Side-chain swaps in a nanobody designed against VirB7

The target is the type IV secretion system putative lipoprotein VirB7, from unclassified Bacteroidota.

Target sequence: MNRITFLAFAIFALTSCQSDSAKEIPAGVISRDSMVKIMADVHIAEARIQISDIRNSNPALKNTYIQEVLRRAGTDTARFNFSFKYYSGNPERFASMYEEVIIEISKKQAKQ

Starting nanobody, numbered sequentially along the chain: EVQLVESGGGLVQAGGSLRLSCVASGITSRSLAMAWYRQPPGNERDWVATIVPFFTAYADSVKGRFTVSRDNAKNTLYLQMNSLEPEDTATYYCWDFQRKIWGQGTLVTVSS

Modelled complex:
Amino acid sequence: MNRITFLAFAIFALTSCQSDSAKEIPAGVISRDSMVKIMADVHIAEARIQISDIRNSNPALKNTYIQEVLRRAGTDTARFNFSFKYYSGNPERFASMYEEVIIEISKKQAKQ
Amino acid sequence: EVQLVESGGGLVQAGGSLRLSCVASGITSRSLAMAWYRQPPGNERDWVATIVPFFTAYADSVKGRFTVSRDNAKNTLYLQMNSLEPEDTATYYCWDFQRKIWGQGTLVTVSS
Repeated sequence: MNRITFLAFAIFALTSCQSDSAKEIPAGVISRDSMVKIMADVHIAEARIQISDIRNSNPALKNTYIQEVLRRAGTDTARFNFSFKYYSGNPERFASMYEEVIIEISKKQAKQ
Repeated sequence: EVQLVESGGGLVQAGGSLRLSCVASGITSRSLAMAWYRQPPGNERDWVATIVPFFTAYADSVKGRFTVSRDNAKNTLYLQMNSLEPEDTATYYCWDFQRKIWGQGTLVTVSS
């Protein structure tokens, strides 16, 4: 690879390094960065439900609570499930996303 | 060292059922995010189902027929496969998103 080819390759490489979350995801899929934050919020909400020991827990009440978390994030159950399915399809991509979810959970719990 | 070991594969007639298991050996803590993938003969490995705390998702081709679940007491991930079709013939792998490891796979053959 000579200097001229390297320069042209570097330009293409920089273009290729753009975030996947903002580029080339299907319509209706939540962006990667938003999805990480939403998944963190859902995990925290579910953990709080378990800790509160909702012995009178109604599945409908639990679903309503999660629906409210999604609504506050600007989405809904259908869009979240669609997006989850999309991101889950690639094992290594979703593994990297889930690492960020764990970090985001830690950040949110440290603020409390 | 953690290893994932699948079992429960075999030969089954179309319309039949199988239950696959994935046991994590050497586990001292469980991963929160796990999945099933399958590789049909001569084809790429395809996503089947994902389980995280509080969510499951399925590929359209298996939705309503397959159920992913886990037994935390046994550190075991399950895939219940009902209404099997010849197109379900594949080697089935479990995947750990946090540890980024595959199991060795278990072969499922569905005959007509």

All structures here are computed, and each outcome is a forecast of binding rather than a measurement.

The first step combines S29F in the nanobody's CDR1 with F97Y in CDR3, and the pair is expected to enhance affinity. Position 29 makes no lasting contact before or after. Y97 lies against the target's P91, F94 and A95, as phenylalanine did, and its hydroxyl adds a hydrogen bond to the backbone of S88. That bond is a plausible source of the gain, though the swaps are not separated here. Both are kept in the current lead.

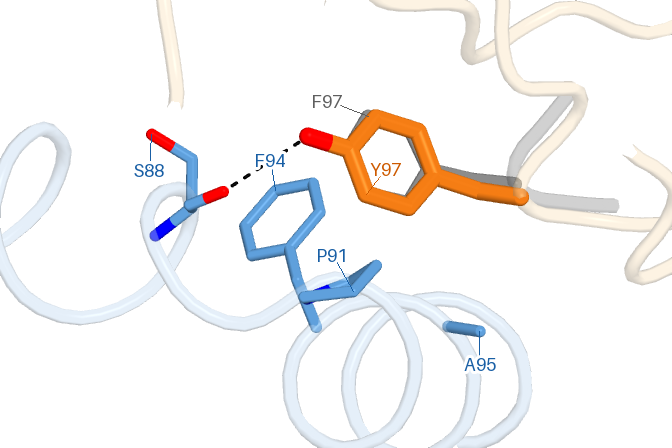
F97Y beside S88, P91, F94 and A95, with the old side chain gray, the new one orange and the target's residues blue. These views use one predicted model apiece and draw its polar contacts as dashes; some don't hold up in repeat predictions, and the text doesn't count them.

Next comes Y97L, which is expected to reduce affinity sharply. Leucine still touches the target's F94 and A95, but gives up P91 and the bond to S88, while the nanobody's Q98 loses touch with the target's Y98. A greasy side chain alone seems insufficient here, perhaps because a flat ring lies better against proline. Tyrosine stays.

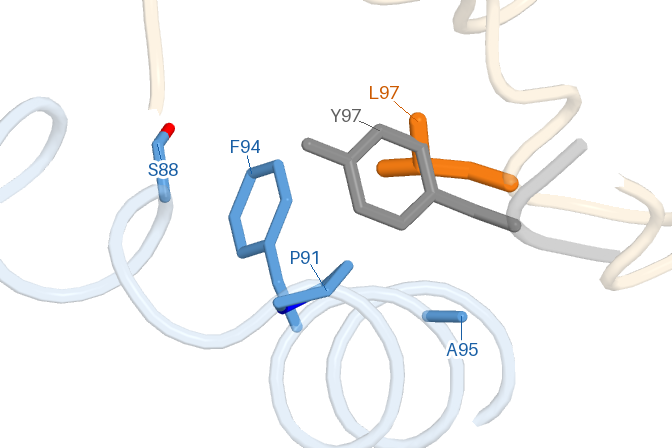
Y97L with the target's S88, P91, F94 and A95.

Pairing V52S in CDR2 with Y97F brings a large expected reduction in affinity. No reliable bound arrangement emerges, so only the old contacts can be read. V52 sat among the target's F84, F94 and Y98, an aromatic setting that a small polar serine would fill poorly, and phenylalanine at 97 cannot bond to S88. Either loss could matter, and neither swap is kept.

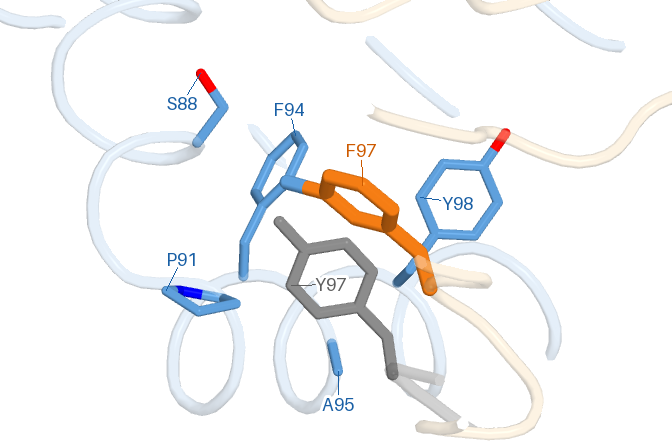
Y97F with the target's S88, P91, F94, A95 and Y98.

With F55L in CDR2 and Y97F together, affinity is expected to stay about the same. L55 keeps the target's F80 and F84 and trades N81 for V42, while the nanobody's F54 picks up the target's A47. F97 retains the ring's packing without the hydrogen bond. Since this design holds its pose with F97, V52S becomes the likelier culprit in the previous step. The current lead is unchanged.

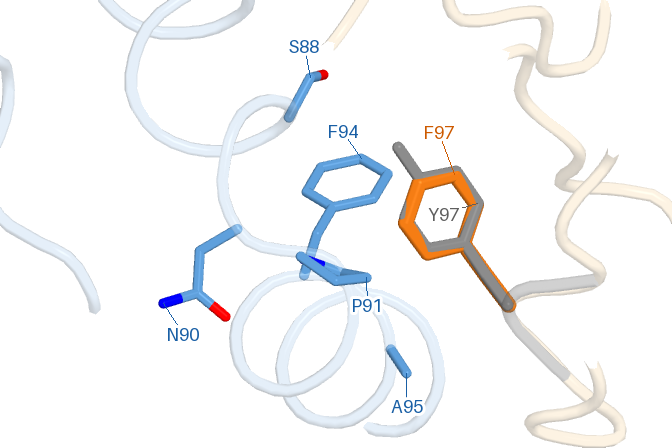
Y97F near the target's S88, N90, P91, F94 and A95.

The next step joins A33F in CDR1 to F55N, and affinity is expected to fall steeply. The complex cannot be modelled with confidence. A33 rested against the target's Y98, where a ring may have no room, and F55 touched F80, N81 and F84, a largely nonpolar patch that offers an amide little. Crowding and lost hydrophobic contact are both possible, and the pair is dropped.

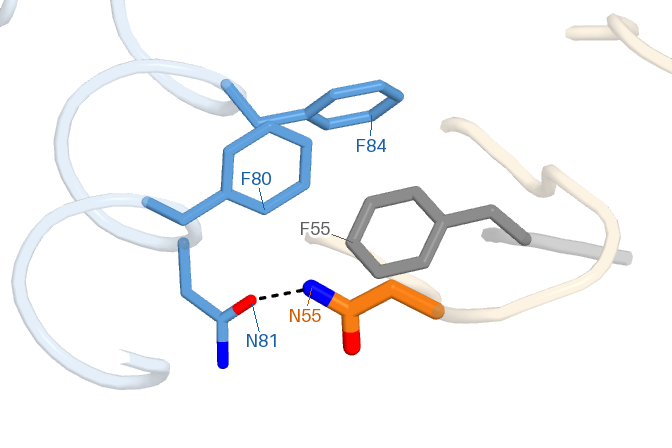
F55N with the target's F80, N81 and F84.

A33P with F54I in CDR2 is expected to reduce affinity greatly. The nanobody shifts on the target: position 33 moves from Y98 to I102, and position 54 from E46 to I105. The nanobody's L32 and Q98 also leave the target's Y98, and F55 leaves N81. Proline may distort the backbone at the edge of CDR1, but its effect cannot be told apart from that of isoleucine. Neither is retained.

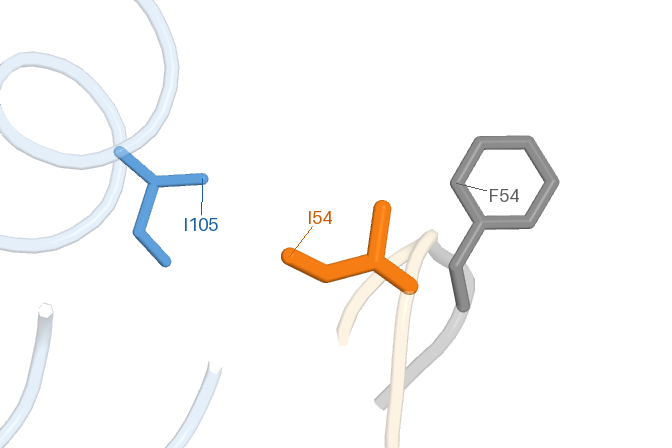
F54I near the target's I105, with the old binder laid onto the new pose.

F55L is then made alone, and it is expected to enhance affinity. Leucine stays against the target's F80 and F84 and lets go of N81. Nearby, the nanobody's A57 gains contact with K85, while T50 loses F84. These small changes do not clearly explain the gain, although a compact hydrophobe may fit better beside the target's rings. F55L joins the current lead. Its neutral showing alongside Y97F now suggests that removing the tyrosine hydroxyl cancelled its benefit.

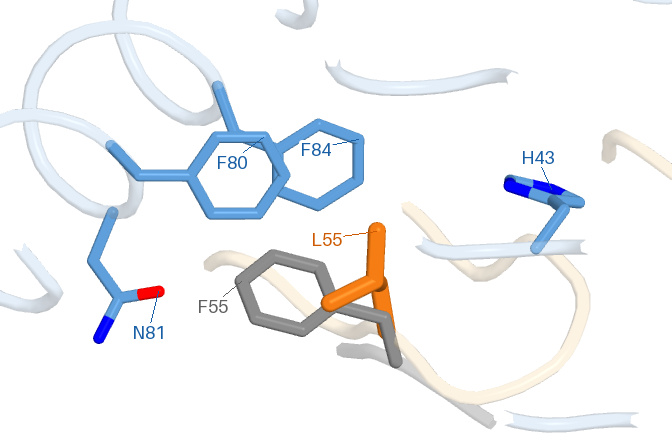
F55L among the target's H43, F80, N81 and F84.

For L32H in CDR1, the expectation is reduced affinity. Leucine leaned on the target's Y98, whereas histidine finds no steady partner. The more polar ring apparently fails to replace that hydrophobic contact, so leucine remains.

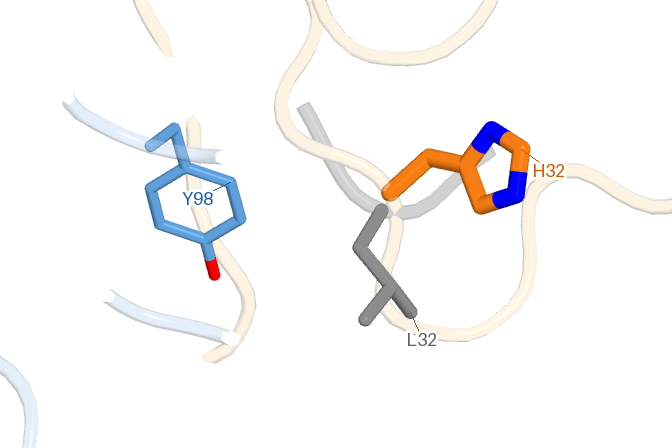
L32H beside the target's Y98.

Combining A33P with T50P in CDR2 is expected to reduce affinity severely. No trustworthy pose is found. Previously, A33 touched the target's Y98 and T50 touched S88. Proline removes a backbone hydrogen-bond donor and restricts the chain's shape, so either swap could disturb the nanobody's own fold where these loops meet their supporting strands. Both are discarded.

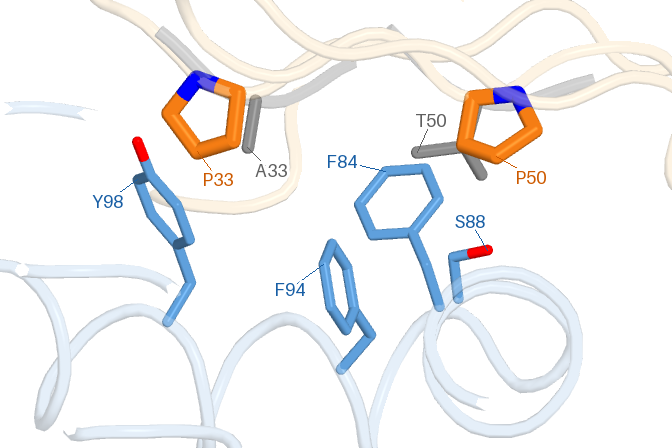
T50P and A33P with the target's F84, S88, F94 and Y98.

A large drop in affinity is expected when V52I accompanies Y97M. Of the target's aromatic cluster, I52 keeps Y98 but loses F84 and F94. M97 touches F94, A95 and Y98 but, like leucine before it, misses P91 and S88. The nanobody's T50 and A57 also part from S88 and K85, respectively. New hydrogen bonds, from its framework Y37 to the S88 backbone and from its K100 to S96, apparently cannot make up for the lost fit. The current lead stands.

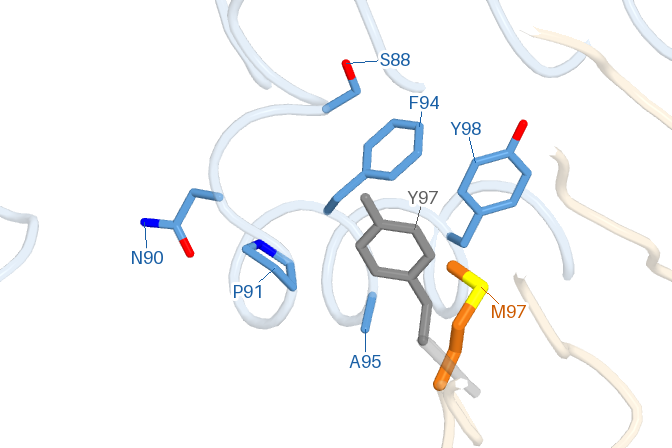
Y97M with the target's S88, N90, P91, F94, A95 and Y98.

A57D in CDR2 and K100Y in CDR3 together are expected to reduce affinity by a wide margin. The bound pose becomes too uncertain to interpret. A57 lay against the target's F84 and K85, and aspartate would put a charge beside that ring, even with a lysine nearby. K100 touched A95 and formed a salt bridge with E99, which tyrosine cannot do. Either could be responsible, and the pair is set aside.

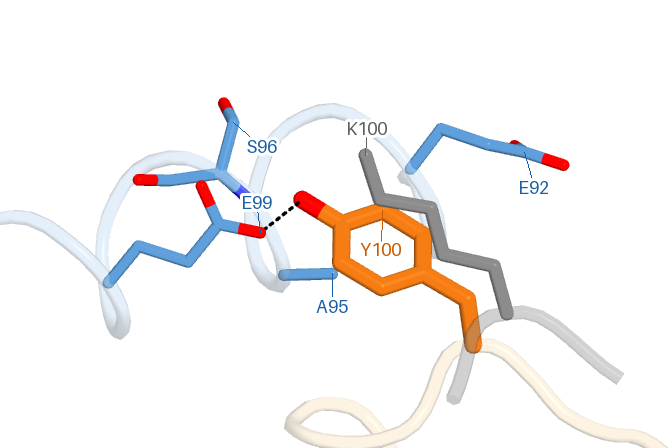
K100Y with the target's E92, A95, S96 and E99.

The step that makes L32I and V52N leaves expected affinity much lower. I32 keeps the target's Y98 and adds I102. N52 touches F84 and forms a hydrogen bond with Y98, but loses F94, and the nanobody's F54 moves from E46 to H43. The cost of burying an amide among aromatic rings may outweigh the new bond, though I32 cannot be cleared. Neither swap is carried forward.

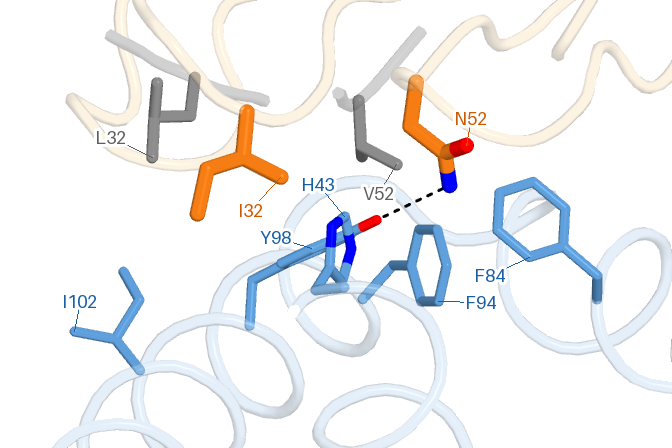
V52N and L32I with the target's H43, F84, F94, Y98 and I102.

F54P is expected to leave affinity essentially unchanged. Phenylalanine touched the target's E46 and A47, while proline touches V42, E46 and I66. Elsewhere, the nanobody's L32, W47 and P53 lose Y98, S88 and H43, respectively. Gains and losses may balance, and an aromatic ring at 54 appears dispensable in this design. With no advantage to proline, F54 stays.

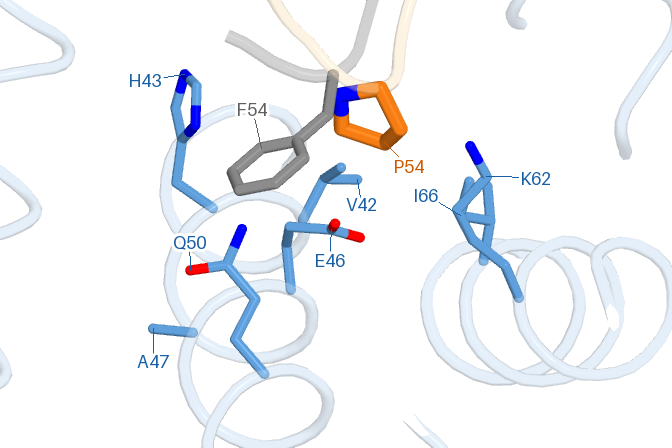
F54P with the target's V42, H43, E46, A47, Q50, K62 and I66.

Little or no change in affinity is expected from Y58K in CDR2. Both side chains only graze the target's K85, and the nanobody's F54 gains contact with Q50. The side chain at 58 seems too peripheral for even a new charge to matter much. Tyrosine is retained.

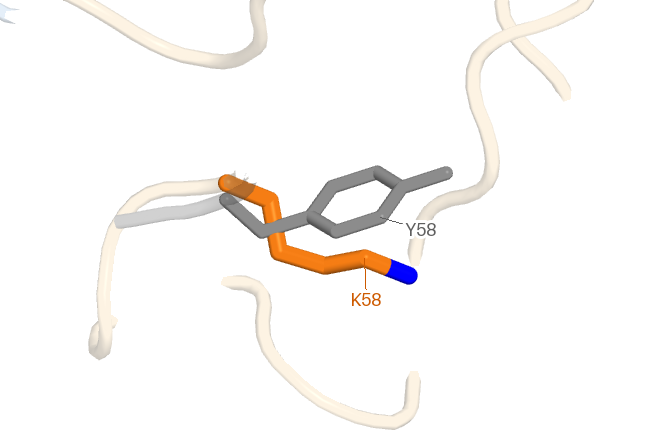
Y58K, with no target residue close enough to be drawn.

A57V together with K100R is expected to enhance affinity. Valine offers more nonpolar surface to the same target residues, F84 and K85. Arginine keeps A95 and the salt bridge with E99, and adds a salt bridge with E92 and a hydrogen bond to S96, as suits its broad, charged end group.

The surroundings adjust too. The nanobody's L32, T50 and P53 gain H43, F84 and E46, respectively, while its W47, V52 and F54 give up S88, F94 and E46. The credit cannot be divided between the swaps, and both enter the current lead.

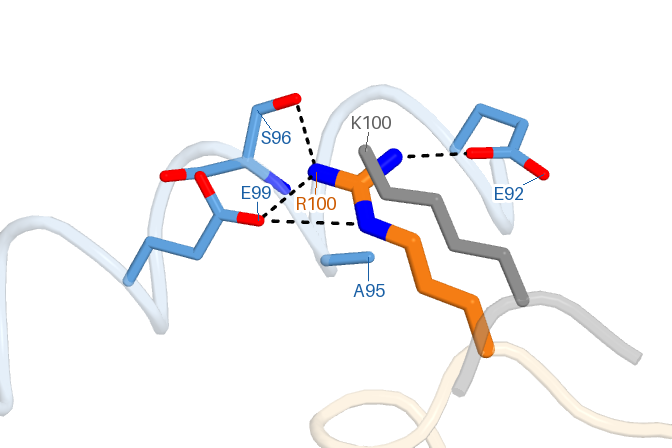
K100R with the target's E92, A95, S96 and E99.

With F54R, affinity is expected to decline sharply. In the current lead, F54 nestles among the target's V42, H43, F80 and F84. Arginine abandons them for a salt bridge with E46. The nanobody's V52 gains H43 and F94 and its L55 trades N81 for F80, but L32 loses H43 and Y58 loses a backbone hydrogen bond to K85. The ion pair seems poor payment for the lost packing, and the swap is rejected.

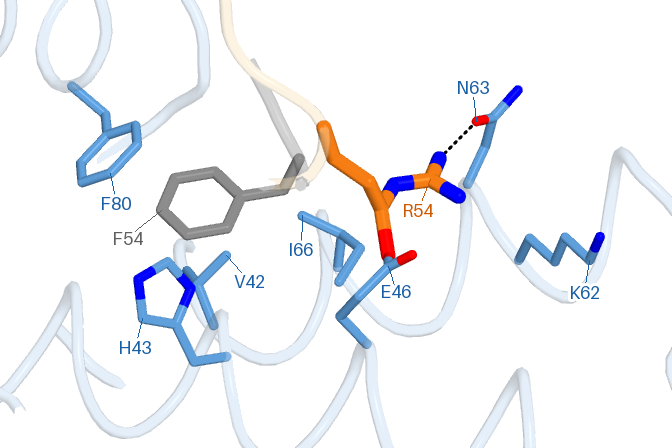
F54R with the target's V42, H43, E46, K62, N63, I66 and F80.

The best design overall carries S29F, F55L, A57V, F97Y and K100R. It is expected to have much higher affinity than the starting nanobody, and its interface is modelled with confidence.

Final sequence: EVQLVESGGGLVQAGGSLRLSCVASGITFRSLAMAWYRQPPGNERDWVATIVPFLTVYADSVKGRFTVSRDNAKNTLYLQMNSLEPEDTATYYCWDYQRRIWGQGTLVTVSS

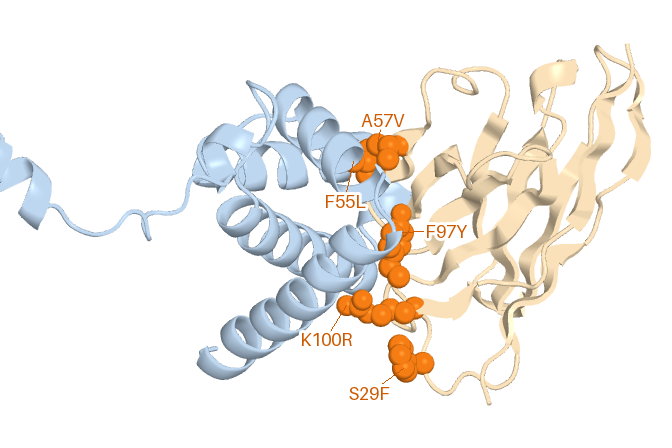
The whole final complex, with the target pale blue, the nanobody pale orange and the side chains that differ from the start as orange spheres.

For this target, the predictions favor close nonpolar packing on its helices, supported by well-placed polar bonds. CDR2 covers the patch around the target's F80 and F84, with valine at 52, phenylalanine at 54, leucine at 55 and valine at 57, the last supported only together with R100. Proline was tolerated at 54 in an earlier lead. In CDR1, L32 and the small A33 rest on the target's Y98.

In CDR3, the predictions favor tyrosine at 97, with its ring against the target's P91, F94 and A95 and its hydroxyl at the S88 backbone, and a positive side chain at 100, arginine in the best design, facing E92 and E99. The nanobody's Y37, W95 and W102 also surround the target's P91, and its W47 and D60 meet K85, though none of these was varied. The side chains at 29 and 58 make little contact.

The clearest things to avoid are leucine at 97, histidine at 32 and arginine at 54, each expected to reduce affinity on its own. Paired swaps also caution, less directly, against polar residues at 52, 55 or 57, extra bulk at 33 or 52, proline at 33 or 50, methionine at 97 and loss of the charge at 100. The predictions favor new hydrogen bonds and salt bridges where they add to the nonpolar packing rather than replace it.